# Mutations at the interface of a minibinder and a Stormageddonvirus minor tail protein

The binder covers a largely helical surface of the Stormageddonvirus minor tail protein, where aromatic and aliphatic side chains lie among charged and polar ones. All structures and outcomes here are computed predictions, and experiments could give different results.

Target sequence: MTARIPFRSTIRISRRVLEFLQGTHAYQSPNDRQIVSDVDRWLMEAIQNAEGDMRKDGSIRAELTTQERNALWNYVHTMRIGAQENLPDPDARGDYLAAKALMQQLEEI

Starting binder, 79 residues: MNLKLLYSLVPVGYNAFEPAMKSLSREEQEEIIKELYRFAKKKIKEGKEKDEIIKELKKFSKKLYKKFKKKNDDDDDDN

Co-folded model of the target and the binder:
Amino acid sequence: MTARIPFRSTIRISRRVLEFLQGTHAYQSPNDRQIVSDVDRWLMEAIQNAEGDMRKDGSIRAELTTQERNALWNYVHTMRIGAQENLPDPDARGDYLAAKALMQQLEEI
Amino acid sequence: MNLKLLYSLVPVGYNAFEPAMKSLSREEQEEIIKELYRFAKKKIKEGKEKDEIIKELKKFSKKLYKKFKKKNDDDDDDN
């Protein structure tokens, strides 16, 4: 039992956020930047470990360390700003709402 | 405009400097992110390739970080 950080960092990640994260990860792989790759690897491993708990709406439950939670917040923060800059486009609106909801969830824990 | 491409590229450029960006206020970080999205939109319209846009985003991220960091150093007596 190595859980110095309790499972209180359990969150639910929507399909829109998962698609954003997967898209961003695809572009990061050719860069070979070790520091960025390490943070992205930690986040993707946490999400991959949670995929067995996928609901019909495509969302997953994830249990993240503080470091992974901070990384997720940083990515979702950029997603929210980008989506906000592209309103009122319907895809941007969906992304904005999804990112805003997850940021609120992350900030409450 | 390909929003999927746009949303995927800016985080790659910004997060390369994420530890340094944390030294800035949240408001300053959000302003940098907004500028990066505007910059990326322009580069996509110019027809630049993804790898080149990522390179330029990283350079611009560093430039914006230095701009706000220098401003904060000049304004420390006010805050």

At the start, binder helix 1 lies against target F20, Y27 and Y75, while helix 2 follows target H77, T78, I81 and E85. Each variant is made from, and compared with, the template, meaning the best design so far.

## 1. S8V/Y37S

Judged against the template, S8V/Y37S confers diminished predicted binding. Binder V8 adds target F20, G23 and T24 to the existing Y27 contact. Binder S37 only grazes target G82, whereas tyrosine rests on T78, I81 and G82 and hydrogen-bonds to the T78 backbone. Either mutation could be responsible.

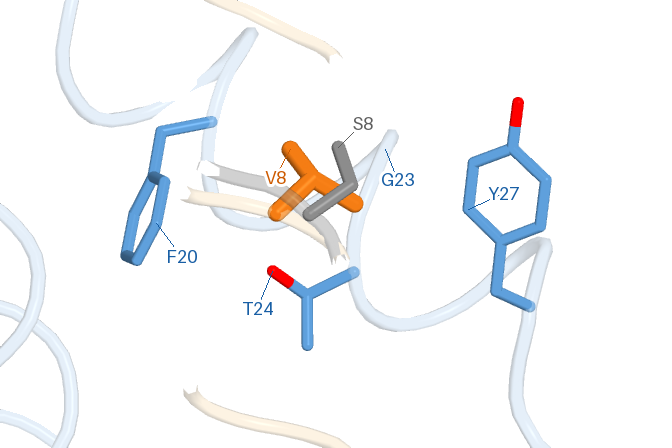
S8V beside target F20, G23, T24 and Y27, with the old side chain gray, the new one orange and target residues blue. Each close-up shows one of several predicted models, with close polar atoms joined by dashes; a bond that most other predictions lack is treated as absent in the text.

## 2. Y37L

After Y37L, the binder is expected to lose affinity. Leucine still touches target I81 and G82 but loses T78, including the hydrogen bond. Binder R38 and K41 also lose their polar links to target E85 and N86, so the cost may be spread along helix 2.

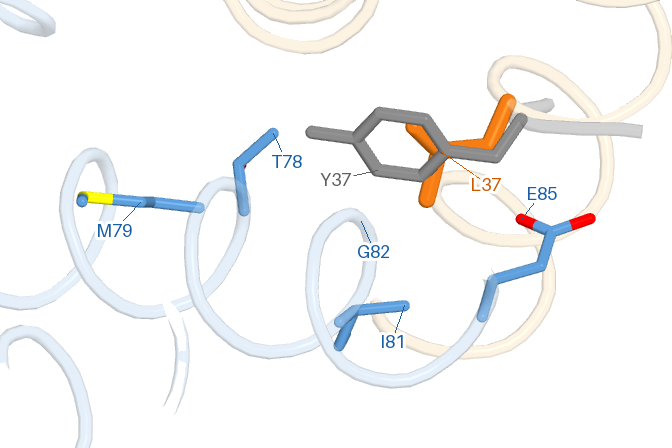
Y37L with target T78, I81, G82 and E85.

## 3. R26Q/K34S

The prediction for R26Q/K34S is probably no real difference in affinity. Binder Q26 gives up target W73 and the E107 salt bridge, but removes a positive charge near target R80. Binder S34 trades contact with target I81 for a hydrogen bond to E85. These effects may cancel, and the template is unchanged.

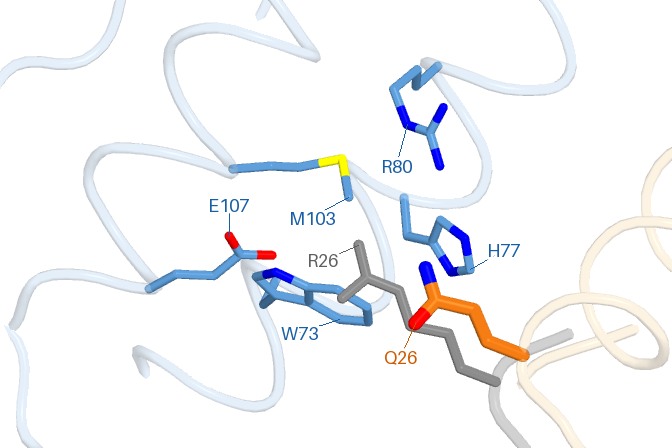
R26Q with target W73, H77, R80 and E107.

## 4. L3V/V12L

Following L3V/V12L, the target is predicted to be bound less well. Binder V3 keeps target N86 but no longer reaches A92, while binder L12 turns marginal contacts with target T24, Y27 and Q28 into firm packing. Shortening position 3 may be the cost, although neither mutation is tested alone.

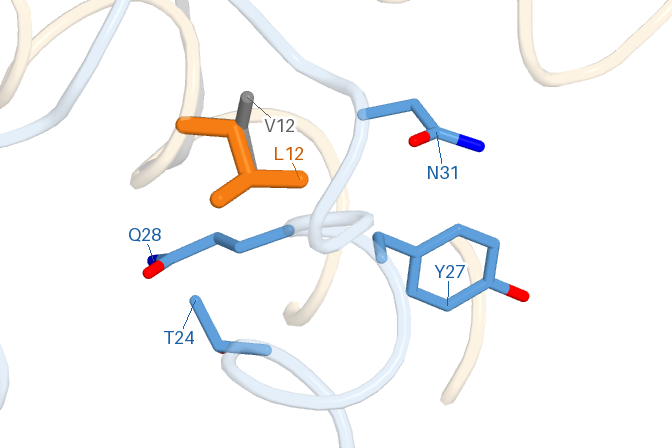
V12L with target T24, Y27 and Q28.

## 5. E30M

The E30M variant, as modelled, may well bind less tightly than the template. Binder E30 forms a salt bridge with target R80, hydrogen-bonds to H77 and lies against H77 and I81. Methionine retains only the H77 packing, which suggests that the carboxylate matters.

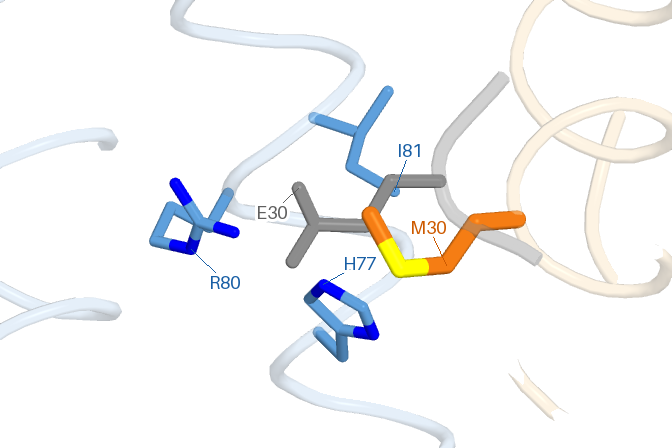
E30M with target H77, R80 and I81.

## 6. L3F/Y37K

The interface after L3F/Y37K is predicted to be far less stable. In the template, binder L3 meets target N86 and A92, and binder Y37 covers target T78, I81 and G82. The variant cannot be placed reliably on the target, so contacts cannot explain the loss.

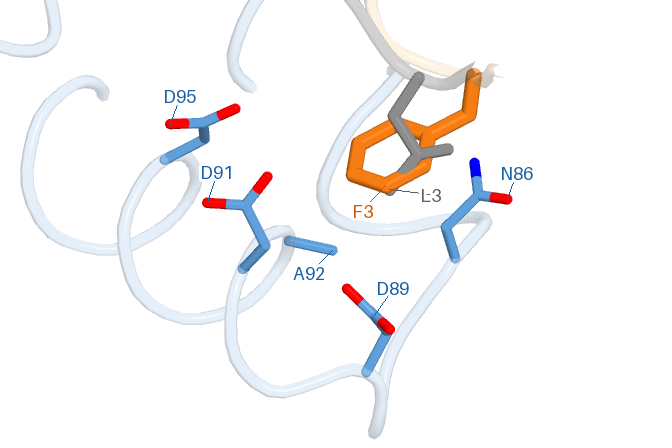
L3F with target N86, D91 and A92.

## 7. S8L

Relative to the template, S8L confers weaker computed binding. Leucine adds target G23 and T24, but binder L9 loses target Y27 and binder K41 loses its hydrogen bond to the target E85 backbone. Extra bulk at position 8 may disturb how the binder sits, which would also fit variant 1.

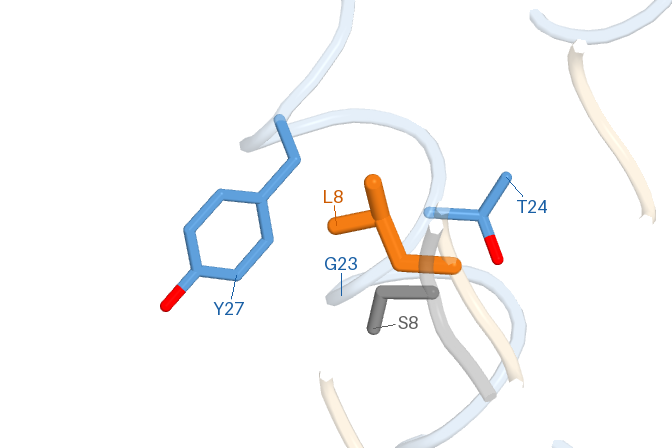
S8L with target G23, T24 and Y27.

## 8. L3A/N15Q

With L3A/N15Q, the binder shows a predicted loss in affinity. The mutations shorten the side chain facing target N86 and A92 and lengthen the one facing target Y75. The modelled complex is too uncertain to show which matters.

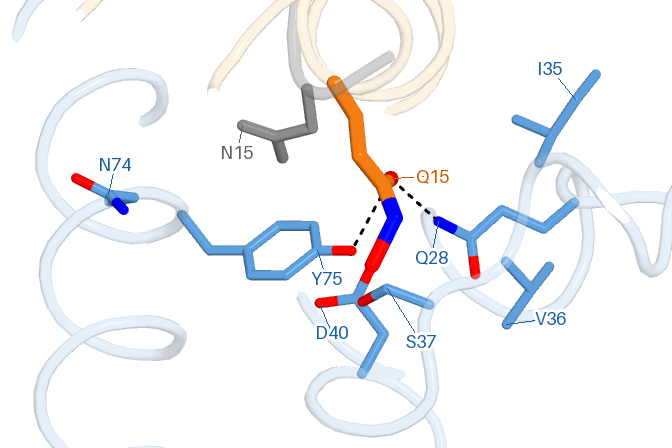
N15Q with target I35, V36, N74 and Y75.

## 9. R38K

For R38K, the expectation is no real change in affinity. Lysine does not maintain the arginine's salt bridge to target E85, though binder K4 gains one to target D95. The E85 bridge appears dispensable or compensated, and the template keeps R38.

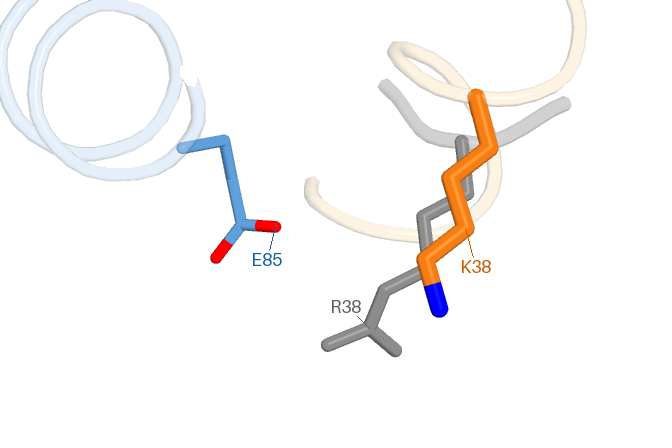
R38K with target E85.

## 10. E30Y

Following E30Y, the target is expected to be bound worse than by the template. Tyrosine leans on target I81 but loses H77 and the R80 salt bridge. As with methionine, a larger neutral side chain seems a poor substitute for the acid.

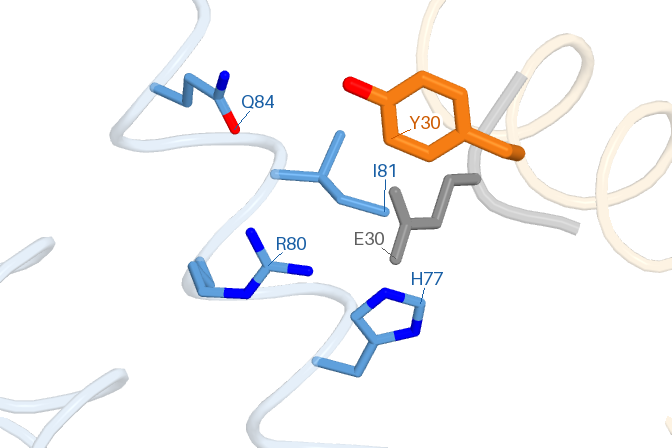
E30Y with target H77, R80, I81 and Q84.

## 11. E30L

Taken alone, E30L may well weaken binding, according to the prediction. Its position on the target is uncertain, so new contacts cannot be assigned. Leucine cannot pair with the charge of target R80, a limitation shared by all three replacements of binder E30.

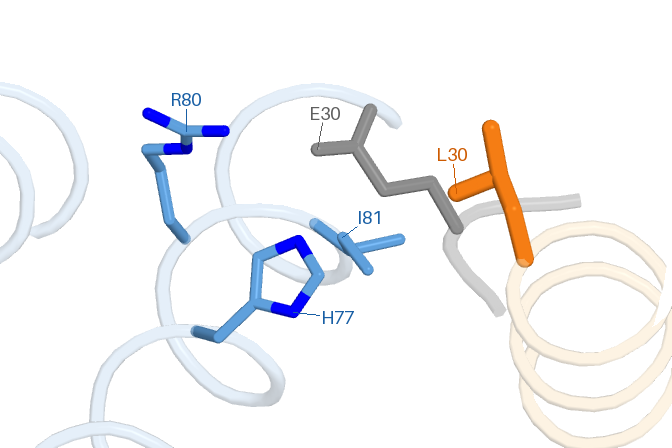
E30L with target H77, R80 and I81.

## 12. Y37D

The modelled interface after Y37D is plausibly less stable. Aspartate gains a hydrogen bond to target N86 but gives up T78, I81 and G82. The lost packing, and perhaps a negative charge near target E85, may outweigh the new bond.

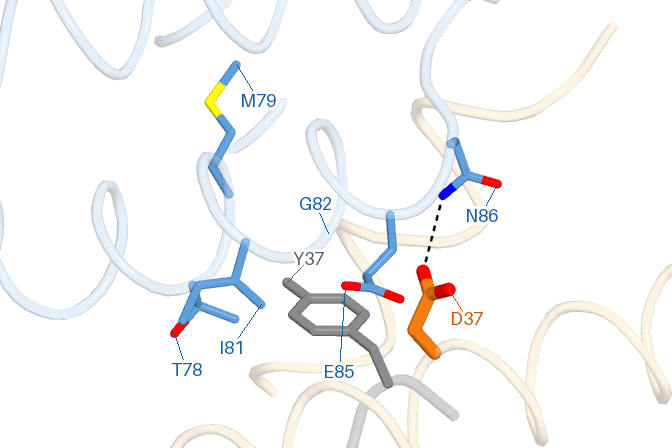
Y37D with target T78, I81, G82, E85 and N86.

## 13. L9K/I33Q

Judged against the template, L9K/I33Q confers greatly diminished predicted binding. Before mutation, binder L9 rests on target Y27, and binder I33 on target T78 and I81. Making both hydrophobic side chains polar is a likely cause, but no dependable model of the complex is available to check this.

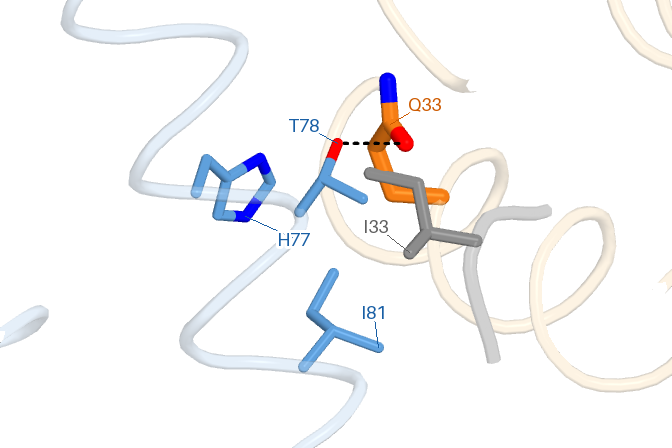
I33Q with target H77, T78 and I81.

## 14. E18Y/Y37T

After E18Y/Y37T, the binder is predicted to gain affinity, and this variant becomes the template. Binder Y18 keeps the packing and hydrogen bond with target N74. Binder T37 leaves target T78 and I81 and sits against G82 and E85, while the backbone of binder S8 gains a hydrogen bond to target T24.

The binder may have settled into a better fit, but neither mutation can be credited separately. Tyrosine at position 37 is evidently replaceable in this combination, despite the earlier losses.

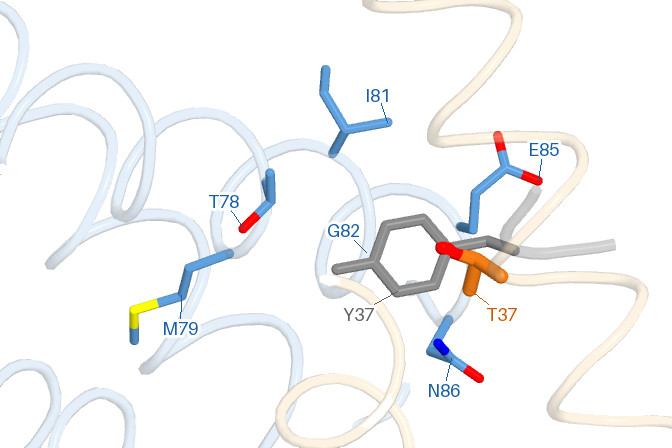
Y37T with target T78, I81, G82 and E85.

## 15. S8T

The prediction for S8T is a probable loss in affinity. Threonine preserves the backbone hydrogen bond to target T24 and lies against that residue, but loses serine's contacts with G23 and Y27. Even one extra methyl group seems hard to accommodate against this target helix.

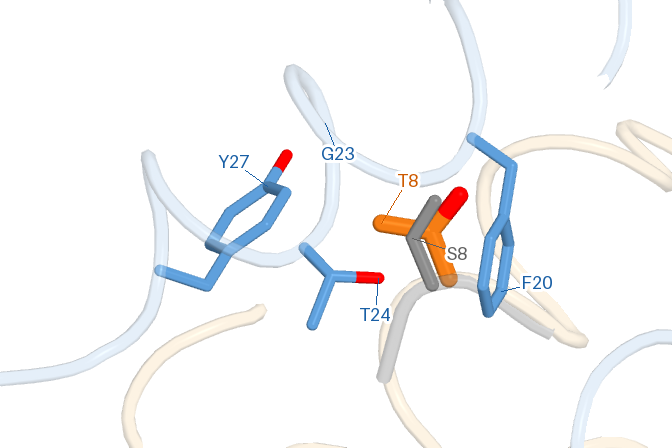
S8T with target F20, G23, T24 and Y27.

## 16. N15I

Following N15I, the target is predicted to be bound better, and the mutation joins the template. Asparagine hydrogen-bonds to target Y75, whereas isoleucine lies against Q28, D32, I35 and V36. Binder Y18 also moves from target N74 to V36, and binder Q29 gains a hydrogen bond to target H77. Covering the hydrophobic target pair I35 and V36 plausibly outweighs the polar contacts given up.

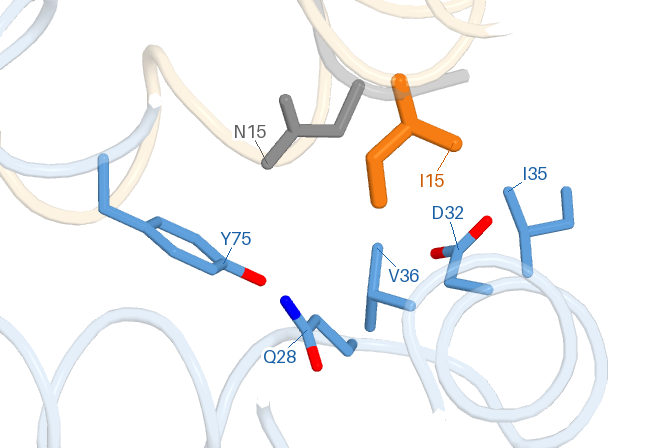
N15I with target Q28, D32, I35, V36 and Y75.

## 17. K4Q

The K4Q variant, as modelled, may well bind more tightly, and it becomes the template. Glutamine replaces a salt bridge to target E19 with packing against that residue and a hydrogen bond to the F20 backbone. Binder S8 also bonds to that backbone, and binder Y7 reaches target M79. A neutral amide may let helix 1 sit more closely here.

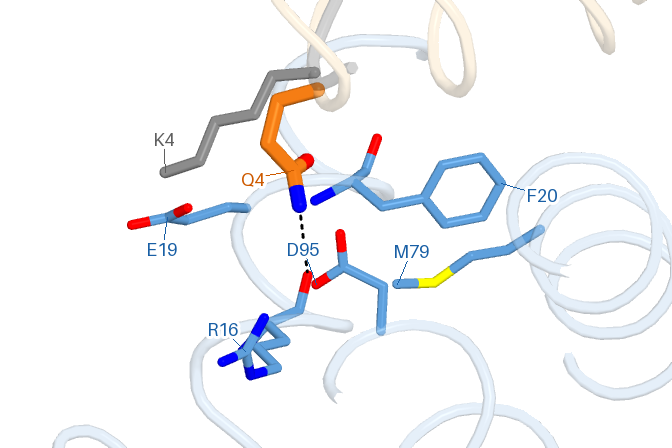
K4Q with target R16, E19, F20 and M79.

## 18. I15M

The computed interface after I15M is plausibly less stable, so the binder keeps I15. Methionine touches target Y75 instead of D32, I35 and V36, and binder Y7 loses target M79. Hydrophobicity alone seems insufficient, and the branched shape of isoleucine may suit this patch better.

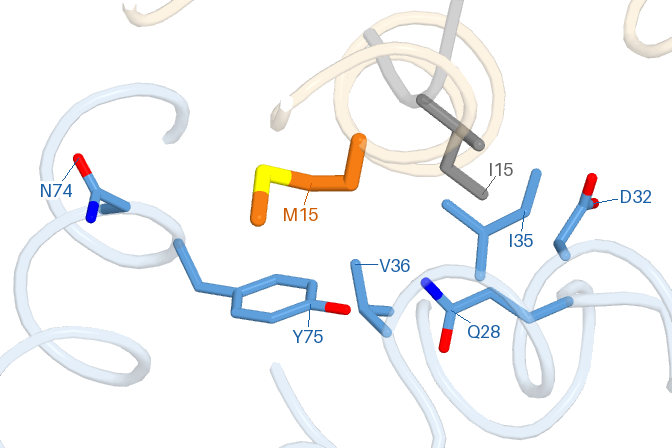
I15M with target D32, I35, V36 and Y75.

## 19. R26E

Compared with the template, R26E confers essentially no change in predicted binding and is not carried forward. Glutamate loses target W73 and the E107 salt bridge without finding a lasting partner. Together with variant 3, this suggests that binder position 26 contributes little overall.

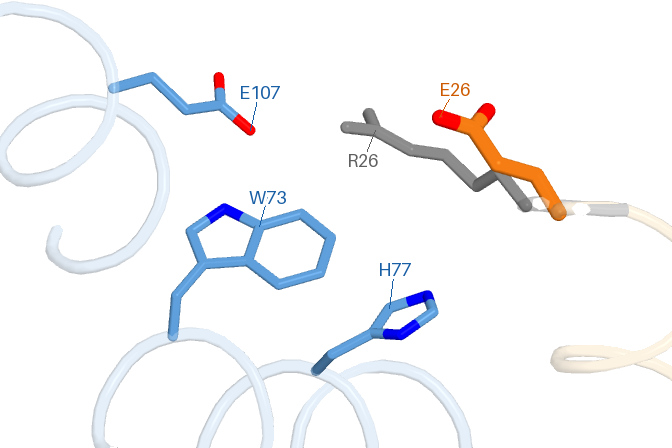
R26E with target W73, H77 and E107.

## Overall best design and target preferences

The best design is K4Q/N15I/E18Y/Y37T. It is predicted to bind far better than the starting binder, and its interface is modelled with confidence.

Final sequence: MNLQLLYSLVPVGYIAFYPAMKSLSREEQEEIIKELTRFAKKKIKEGKEKDEIIKELKKFSKKLYKKFKKKNDDDDDDN

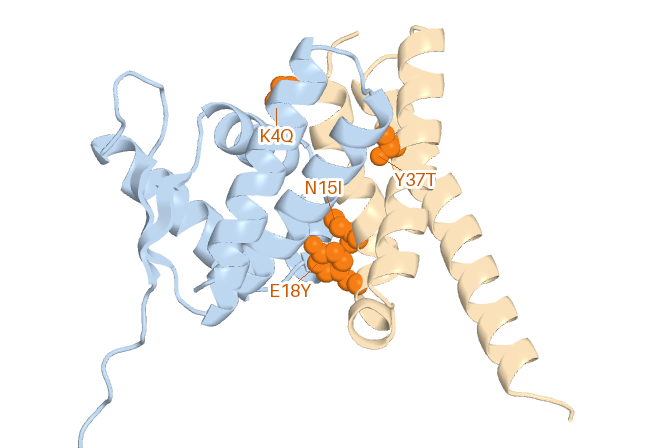
The whole final complex, with the target pale blue, the binder pale orange and side chains that differ from the start as orange spheres.

On binder helix 1, the predictions favor glutamine over lysine at position 4 and a small serine at 8, both hydrogen-bonded to the target F20 backbone. They favor isoleucine at 15, against target I35 and V36. Binder Y18, which ends up touching target V36 and bonding to D40, is supported only as a pair with T37 on helix 2.

On helix 2, the clearest preference is for glutamate at binder position 30, opposite target R80. The salt bridges from binder R26 and R38 appear to matter much less. The predictions also favor keeping the binder's aliphatic L3, L9 and I33, although that evidence comes only from double mutations.

The changes to avoid are larger side chains at binder position 8, methionine in place of I15, hydrophobic or aromatic replacements for E30, and leucine or aspartate at 37. Added contacts alone do not improve predicted binding to this target, which appears to favor a close fit along helix 1, cover for its hydrophobic patches and an acidic partner for its R80.